# Nanobody mutations against a TfoX N-terminal domain-containing protein

The target is a TfoX N-terminal domain-containing protein from Actinomycetes, possibly a single domain of it.

Target sequence: MTYDEGLAQRIRERLGEQPAVTEKRMFGGLAFLLHGNMTVAVSDEEVVVRVGTDGSEQALARPEARPMDFTGRPMRGWVTVSGPALAEDAVLDHWITTAVAFADTLPPK

Starting nanobody (numbered sequentially): QLQLVESGGGLVQAGGSMRLSCAASRNGDYAYYGWHRQAPGKQRELVAKIGLDRPSYADSVKGRFTISRDNTKNTVYLQMNSLKVEDTAVYYCAAEDMNEFETYWGQGTQVTVSS

Backbone model:
């Protein structure tokens, strides 16, 4: 399965072309890293967003977000955002801003 | 580091079934797991993956193969049914750890489907 390349391009544009931002292919998806830390990824039509444990409650209050869950074991500090909601630029901007804000709190890798 | 050990391969007749297992040396809670295969003279291809609660499959194996995950045993399975000669390949288990952002590979297990 391939990822939505149009969505990936919209994310790439918002992160900006800078040395701190890198990309890595996943199993059919694309991850964006900021200073070596995974920040956001596209898988199929969804986006996985790293928000941090402290940011999870606020992030999950939004209707487009749900916990990232690996077969009944939630990955704390991460949420999955539905693809249809991301068609709105304002929604995409919110999630990218949120992801970058958390990534900026992490030590570089 | 995370180590992956495949087992369950061997010789099987066309139309038969086989179950592959992939044991992980530690808890891979934040890893996507996949089964890849490489037939002679071909490039390695992803045939199944699981990480979120919904697995996905290559078109060539949909409806015949099922990937599953038992986190209590740190093990991933590939149930292969209605096997065809073209399924003959070395099958590799792989894991992609989202925290360390590393890809780990097993050594592979041969599956041979005879007509």
């Amino acid at each position: 399965m391939t990822y939505d390349e149009g969505l990936a391009q919209r994310i790439r544009e918002r992160l900006g072309e800078q040395p701190a931002v890198t990309e890595k292919r996943m199993f059919g998806g694309l991850a964006f890293l900021l200073h070596g830390n995974m920040t956001v990824a596209v898988s199929d039509e969804e986006v996985v967003v790293r928000v941090g444990t402290d940011g999870s409650e606020q992030a999950l209050a939004r209707p487009e977000a749900r916990p990232m869950d690996f077969t009944g074991r939630p990955m704390r500090g991460w949420v999955t955002v539905s693809g249809p909601a991301l068609a709105e630029d304002a929604v995409l901007d919110h999630w990218i801003t949120t992801a970058v804000a958390f990534a900026d709190t992490l030590p570089p890798k | 580091q995370l180590q992956l050990v495949e087992s369950g391969g061997g010789l099987v007749q066309a139309g038969g079934s086989m179950r592959l297992s992939c044991a992980a040396s530690r808890n891979g809670d934040y890893a996507y797991y996949g089964w890849h295969r490489q037939a002679p003279g071909k490039q390695r291809e992803l045939v199944a993956k699981i990480g979120l609660d919904r697995p996905s499959y290559a078109d060539s194996v949909k409806g015949r193969f099922t990937i599953s995950r038992d986190n209590t045993k740190n093990t991933v399975y590939l149930q292969m049914n209605s096997l065809k000669v073209e399924d003959t390949a070395v099958y590799y288990c792989a894991a992609e750890d989202m925290n360390e952002f590393e890809t780990y590979w097993g050594q592979g297990t041969q599956v041979t489907v005879s007509s």

All structures and binding effects described here are computed predictions, not measurements.

## Step 1

Q: Binder Asp29 forms a salt bridge with target Arg73, and binder Tyr30 rests against target Met75. What does Asp29→Gly/Tyr30→Ile do?

A: The pair is predicted to be neutral, so the starting nanobody remains the parent sequence, the one each step mutates. Glycine cannot form the salt bridge, but the model is too uncertain to show new contacts.

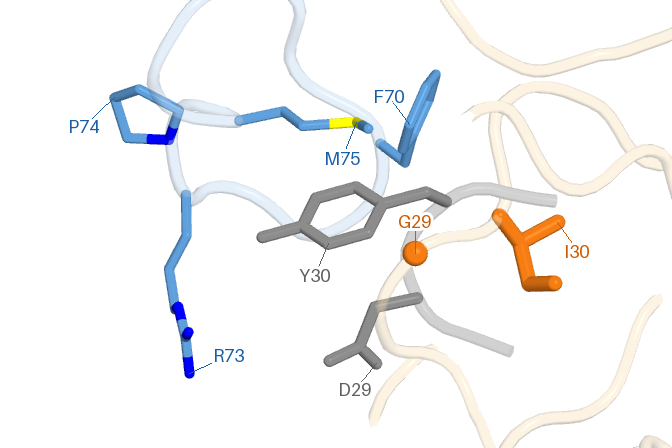
Asp29→Gly/Tyr30→Ile near target Arg73 and Met75, with old side chains gray, new ones orange and target residues blue. Only one of the repeated predictions is pictured each time, with dashes for its possible hydrogen bonds; the text goes by what most predictions agree on, which may be fewer bonds.

## Step 2

Q: Binder Tyr30 meets target Met75, while binder Phe101 contacts target Lys24, Met26, Ala31, Leu33 and Met38. How does Tyr30→Val/Phe101→Asp fare?

A: Predicted binding is about unchanged. Val30 grazes target Phe70 and Thr71. Asp101 forms a salt bridge with target Lys24, perhaps offsetting lost hydrophobic contacts.

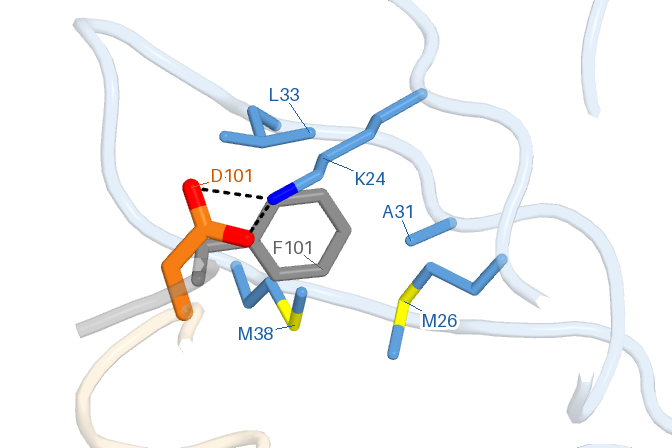
Phe101→Asp beside target Lys24, Met26 and Met38.

## Step 3

Q: Binder Ala31 brushes target Phe70, and binder Lys49 lies against target Phe27, hydrogen-bonding to its backbone. What about Ala31→Tyr/Lys49→Met?

A: This is predicted to be neutral. Tyr31 finds no stable partner. Met49 loses the hydrogen bond but meets target Met1, which may compensate.

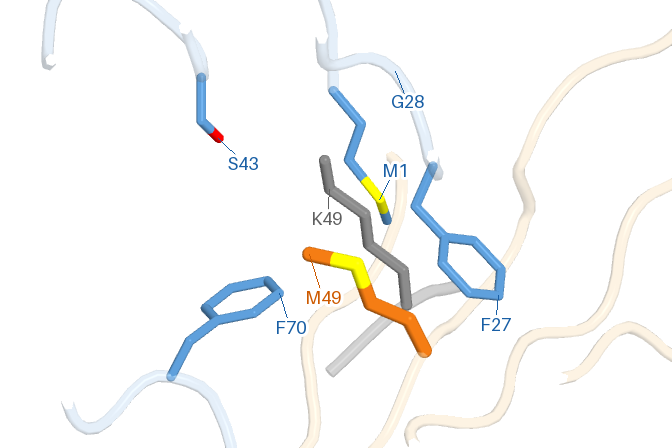
Lys49→Met with target Met1 and Phe27.

## Step 4

Q: Binder Gly34 lightly touches target Phe27. What follows from Gly34→Ile?

A: The mutation is predicted to weaken binding and is dropped. No reliable structure emerges, but a branched side chain may take up room that the target's ring needs.

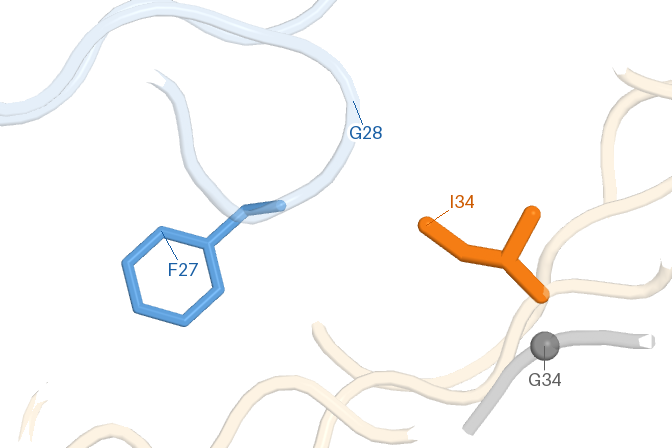
Gly34→Ile beside target Phe27 and Gly28.

## Step 5

Q: Binder Tyr33 grazes target Phe27, and binder Leu52 leans on target Met68. What does Tyr33→Val/Leu52→Tyr do?

A: It is predicted to leave binding much the same. The binder's placement is uncertain, so contacts cannot explain why.

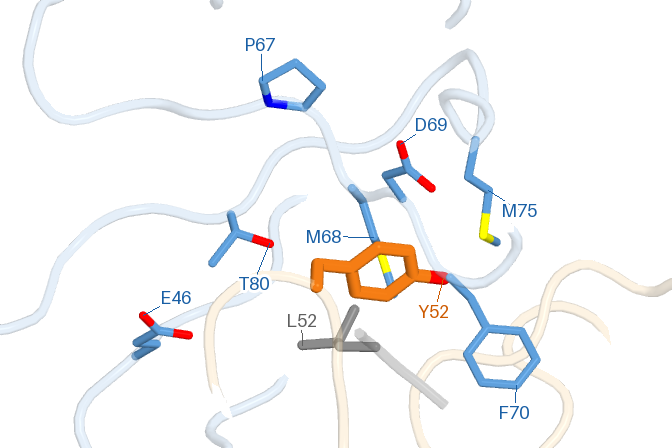
Leu52→Tyr near target Met68 and Phe70.

## Step 6

Q: Binder Tyr33 skims target Phe27, while binder Met98 nestles among target Met38, Met68, Phe70 and Met75. How does Tyr33→Leu/Met98→Glu fare?

A: The pair is predicted to be deleterious. The geometry is unresolved, though burying a charge among hydrophobic side chains is a plausible cost.

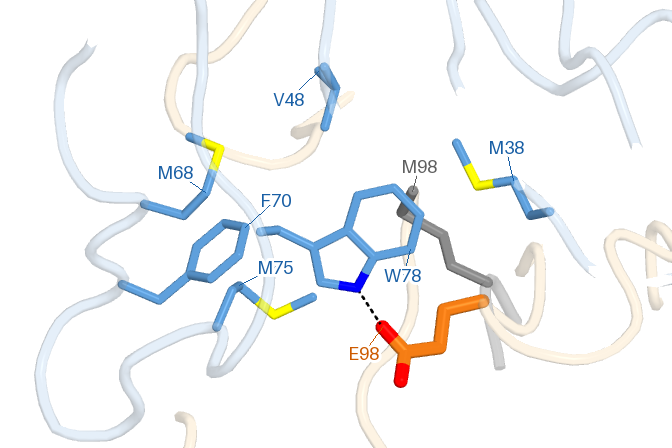
Met98→Glu among target Met38, Met68, Phe70 and Met75.

## Step 7

Q: Target Arg73 has a glancing contact with binder Asn27 and a salt bridge with binder Asp29. What about Asn27→Gln/Asp29→Trp?

A: The predicted effect is neutral. Gln27 makes no lasting contact, while Trp29 lies against target Met75, possibly making up for the salt bridge.

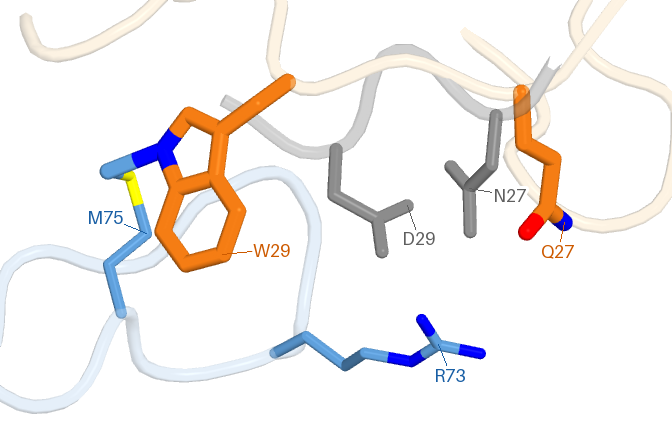
Asn27→Gln/Asp29→Trp with target Arg73 and Met75.

## Step 8

Q: Binder Tyr33 brushes target Phe27, and binder Phe101 covers the patch around target Met26 and Met38. What does Tyr33→Leu/Phe101→Tyr do?

A: Predicted binding holds steady. Binder Leu33 meets target Phe70, and Tyr101 hydrogen-bonds to target Arg50 and the Met38 backbone, without evident gain. Tolerance of leucine here points to Met98→Glu as the likelier problem in step 6.

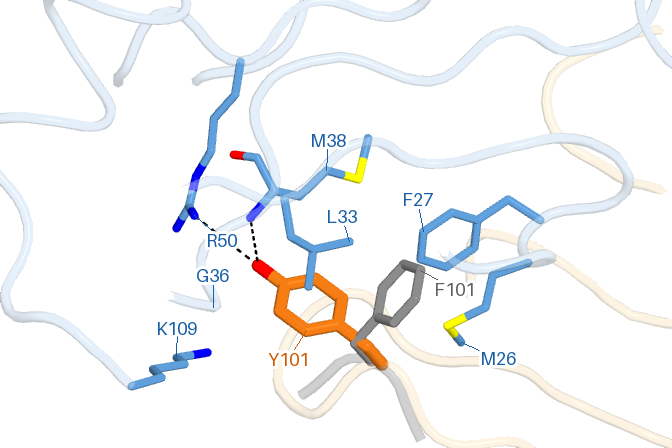
Phe101→Tyr near target Met26, Met38 and Arg50.

## Step 9

Q: Binder Gly51 grazes target Asp69 and Phe70. Binder Glu96 contacts target Met26 and Phe27, hydrogen-bonding to the latter's backbone. What follows from Gly51→Phe/Glu96→Tyr?

A: Together they are predicted to weaken binding. Either ring might crowd the interface, but no dependable model shows which.

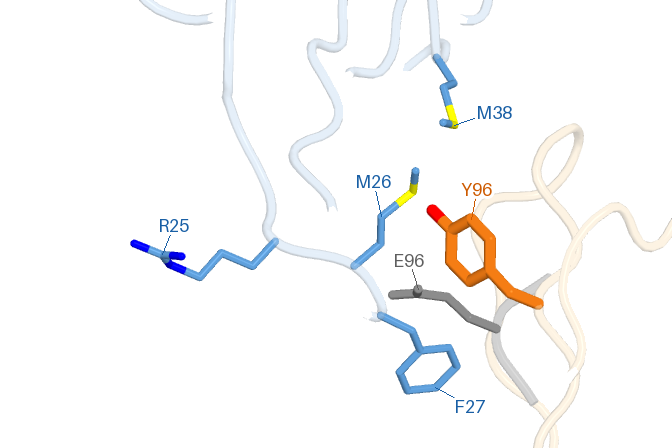
Glu96→Tyr beside target Met26 and Phe27.

## Step 10

Q: Binder Gly34 borders target Phe27, whose backbone accepts a hydrogen bond from binder Lys49. How does Gly34→Ala/Lys49→Arg fare?

A: It is predicted to be deleterious, and the binder's position is unclear. Even a methyl group may crowd target Phe27, although the bulkier arginine could also be responsible.

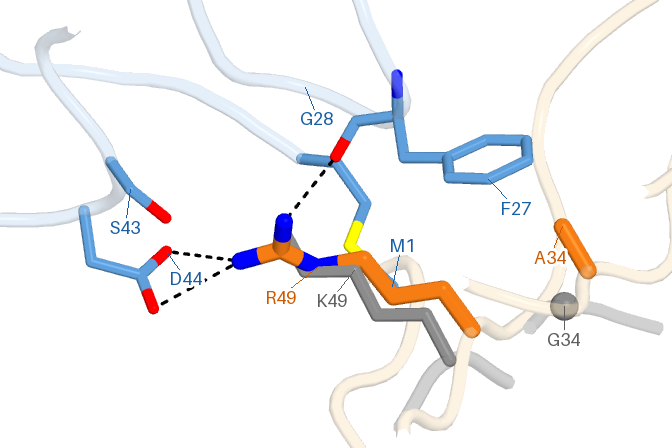
Gly34→Ala/Lys49→Arg with target Phe27, Ser43 and Asp44.

## Step 11

Q: Binder Gly34 only just reaches target Phe27. What does Gly34→Arg do?

A: Arginine is predicted to weaken binding. Its contacts cannot be assigned, but a loss with both charged and hydrophobic replacements suggests a shortage of space.

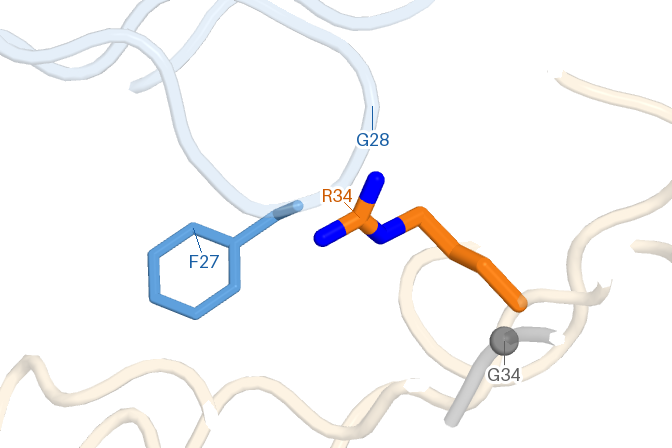
Gly34→Arg beside target Phe27 and Gly28.

## Step 12

Q: Binder Asp29 pairs with target Arg73, and binder Tyr30 with target Met75. What about Asp29→Thr/Tyr30→Ala?

A: This is predicted to be neutral, leaving the starting nanobody as the parent sequence. Thr29 has no consistent partner and Ala30 skims target Phe70, so the original contacts probably contribute little.

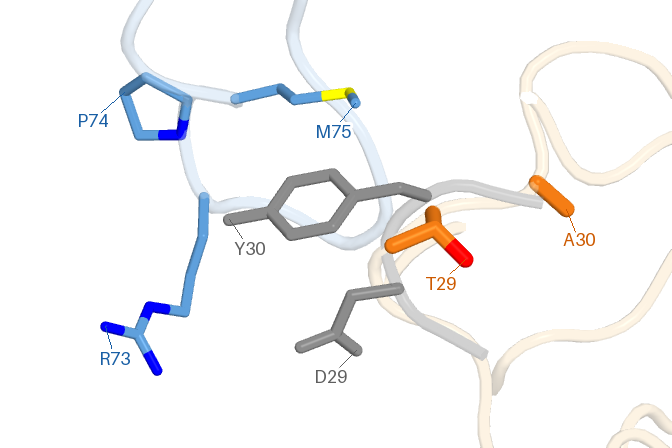
Asp29→Thr/Tyr30→Ala near target Arg73 and Met75.

## Step 13

Q: Binder Leu52 sits against target Met68. How does Leu52→Gly fare?

A: It is predicted to strengthen binding and joins the parent sequence. Gly52 grazes target Asp69 and Phe70, and binder Arg69 gains a hydrogen bond to the latter's backbone, though binder His36 leaves target Phe27. Glycine's flexibility may let the loop settle more comfortably.

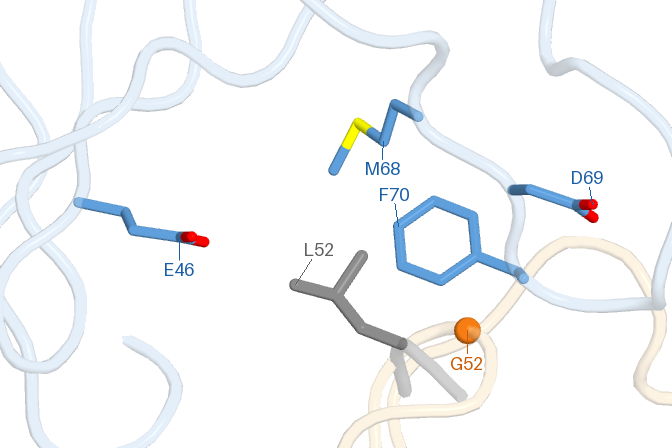
Leu52→Gly with target Met68, Asp69 and Phe70.

## Step 14

Q: Binder Glu96 touches target Met26 and Phe27 and hydrogen-bonds to the latter's backbone. What does Glu96→Arg do?

A: The charge reversal is predicted to be neutral and is not kept. Arg96 loses the hydrogen bond but still lies against both residues, suggesting that packing matters more than charge.

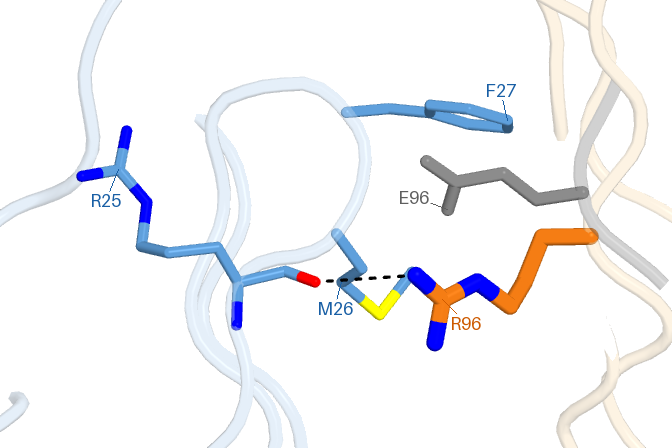
Glu96→Arg beside target Met26 and Phe27.

## Step 15

Q: Binder Phe101 now contacts target Met26 and Met38, and its backbone hydrogen-bonds to target Lys24. What follows from Phe101→Gly?

A: Predicted binding hardly moves. Gly101 keeps the backbone bond, and binder Asp53 gains a salt bridge with target Arg66, while some other polar contacts disappear. The ring seems dispensable.

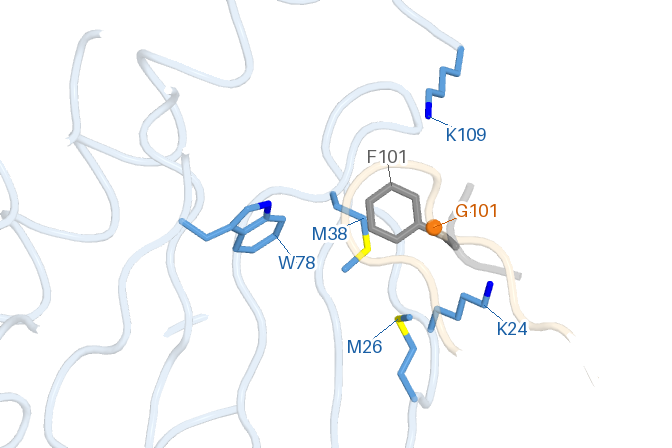
Phe101→Gly near target Lys24, Met26 and Met38.

## Step 16

Q: Binder Tyr32 fits among target Phe27, Met68 and Phe70. Binder Arg54 forms a salt bridge with target Glu46, near target Arg66. What about Tyr32→Trp/Arg54→Asp?

A: The pair is predicted to be deleterious. Without a trustworthy structure, two explanations remain open: tryptophan may be too large, or aspartate may repel target Glu46.

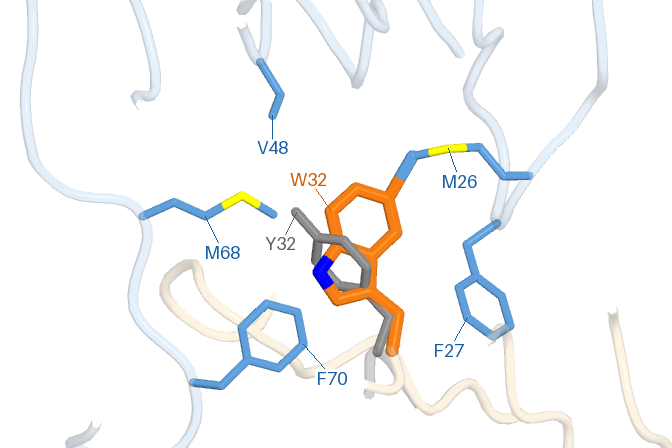
Tyr32→Trp among target Phe27, Met68 and Phe70.

## Step 17

Q: Binder Tyr30 now brushes target Thr71, and binder Glu96 still engages target Met26 and Phe27. What does Tyr30→Ile/Glu96→Leu do?

A: It is predicted to be beneficial, and both mutations enter the parent sequence. Ile30 grazes target Phe70, while Leu96 keeps the packing without the hydrogen bond. Leucine plausibly suits these hydrophobic neighbors, although neither mutation is tested alone.

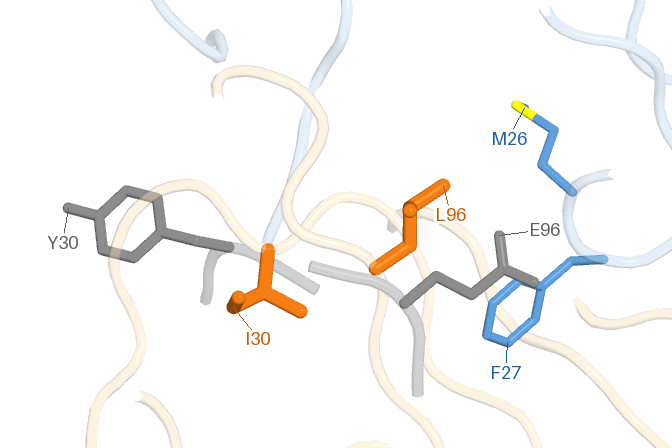
Tyr30→Ile/Glu96→Leu with target Met26 and Phe27.

## Step 18

Q: Binder Arg54 pairs with target Glu46, and binder Phe101 contacts target Lys24, Met26, Ala31, Leu33 and Met38. How does Arg54→Lys/Phe101→Ser fare?

A: The pair is predicted to strengthen binding and is carried forward. Lys54 has no stable partner. Ser101 touches target Met38 and hydrogen-bonds to its backbone, which may help, but Tyr101 makes that bond in step 8 without benefit, so the cause is unsettled.

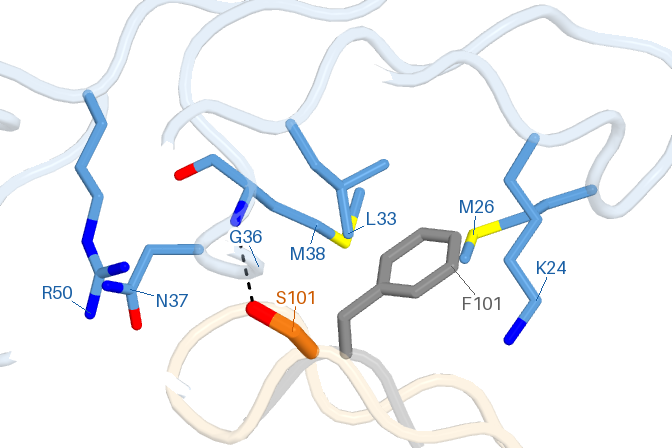
Phe101→Ser near target Leu33, Asn37 and Met38.

## Step 19

Q: Binder Gly34 skims target Phe27, and binder Tyr57 grazes target Met1. What follows from Gly34→Leu/Tyr57→Leu?

A: This is predicted to weaken binding greatly and is dropped. Leu57 still grazes target Met1. Leu34 presses on target Phe27, which loses binder His36 and Ala94, and binder Tyr32 loses a hydrogen bond to target Ser43. Leu34 probably displaces the ring, though Leu57 may contribute.

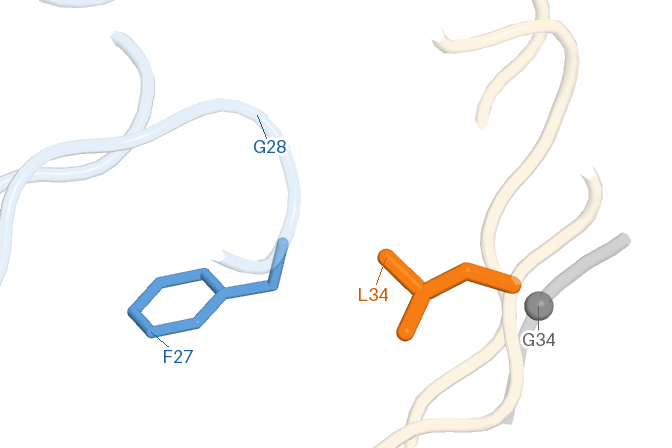
Gly34→Leu beside target Phe27 and Gly28.

## What this target wants

The best design, from step 18, carries Tyr30→Ile/Leu52→Gly/Arg54→Lys/Glu96→Leu/Phe101→Ser. It is predicted to bind far better than the start, with moderate confidence in its modelled interface.

Final sequence: QLQLVESGGGLVQAGGSMRLSCAASRNGDIAYYGWHRQAPGKQRELVAKIGGDKPSYADSVKGRFTISRDNTKNTVYLQMNSLKVEDTAVYYCAALDMNESETYWGQGTQVTVSS

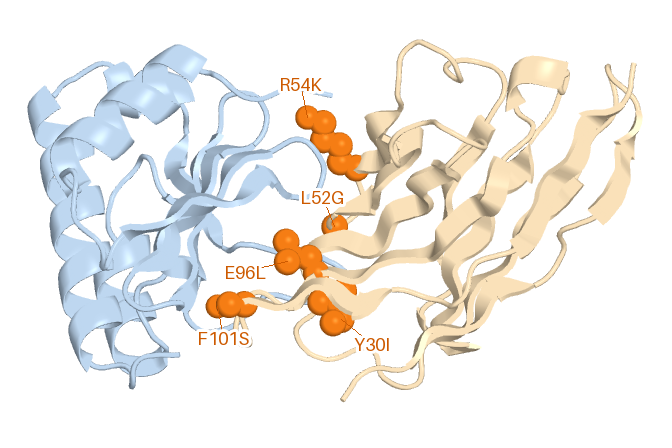
The final complex, with the target pale blue, the binder pale orange and mutated side chains as orange spheres.

The predictions favor a pocket for target Phe27, lined by binder Tyr32, His36, Leu46, Lys49, Ala94, Leu96 and Thr103, with Gly34 apparently leaving room for the ring. Binder Tyr32 and Lys49 add hydrogen bonds to target Ser43. They also favor a hydrophobic side chain at binder position 98, where methionine meets target Met38, Val48, Met68 and Trp78.

Elsewhere in the binder, the predictions favor glycine at 52 and, as parts of paired mutations, leucine at 96 and serine at 101. Positions 29, 30 and 101 tolerate varied chemistry. The clearest predicted liability is a side chain at 34. Paired mutations also argue, less firmly, against a negative charge at 54 or 98 and added aromatic bulk at 32, 51 or 96.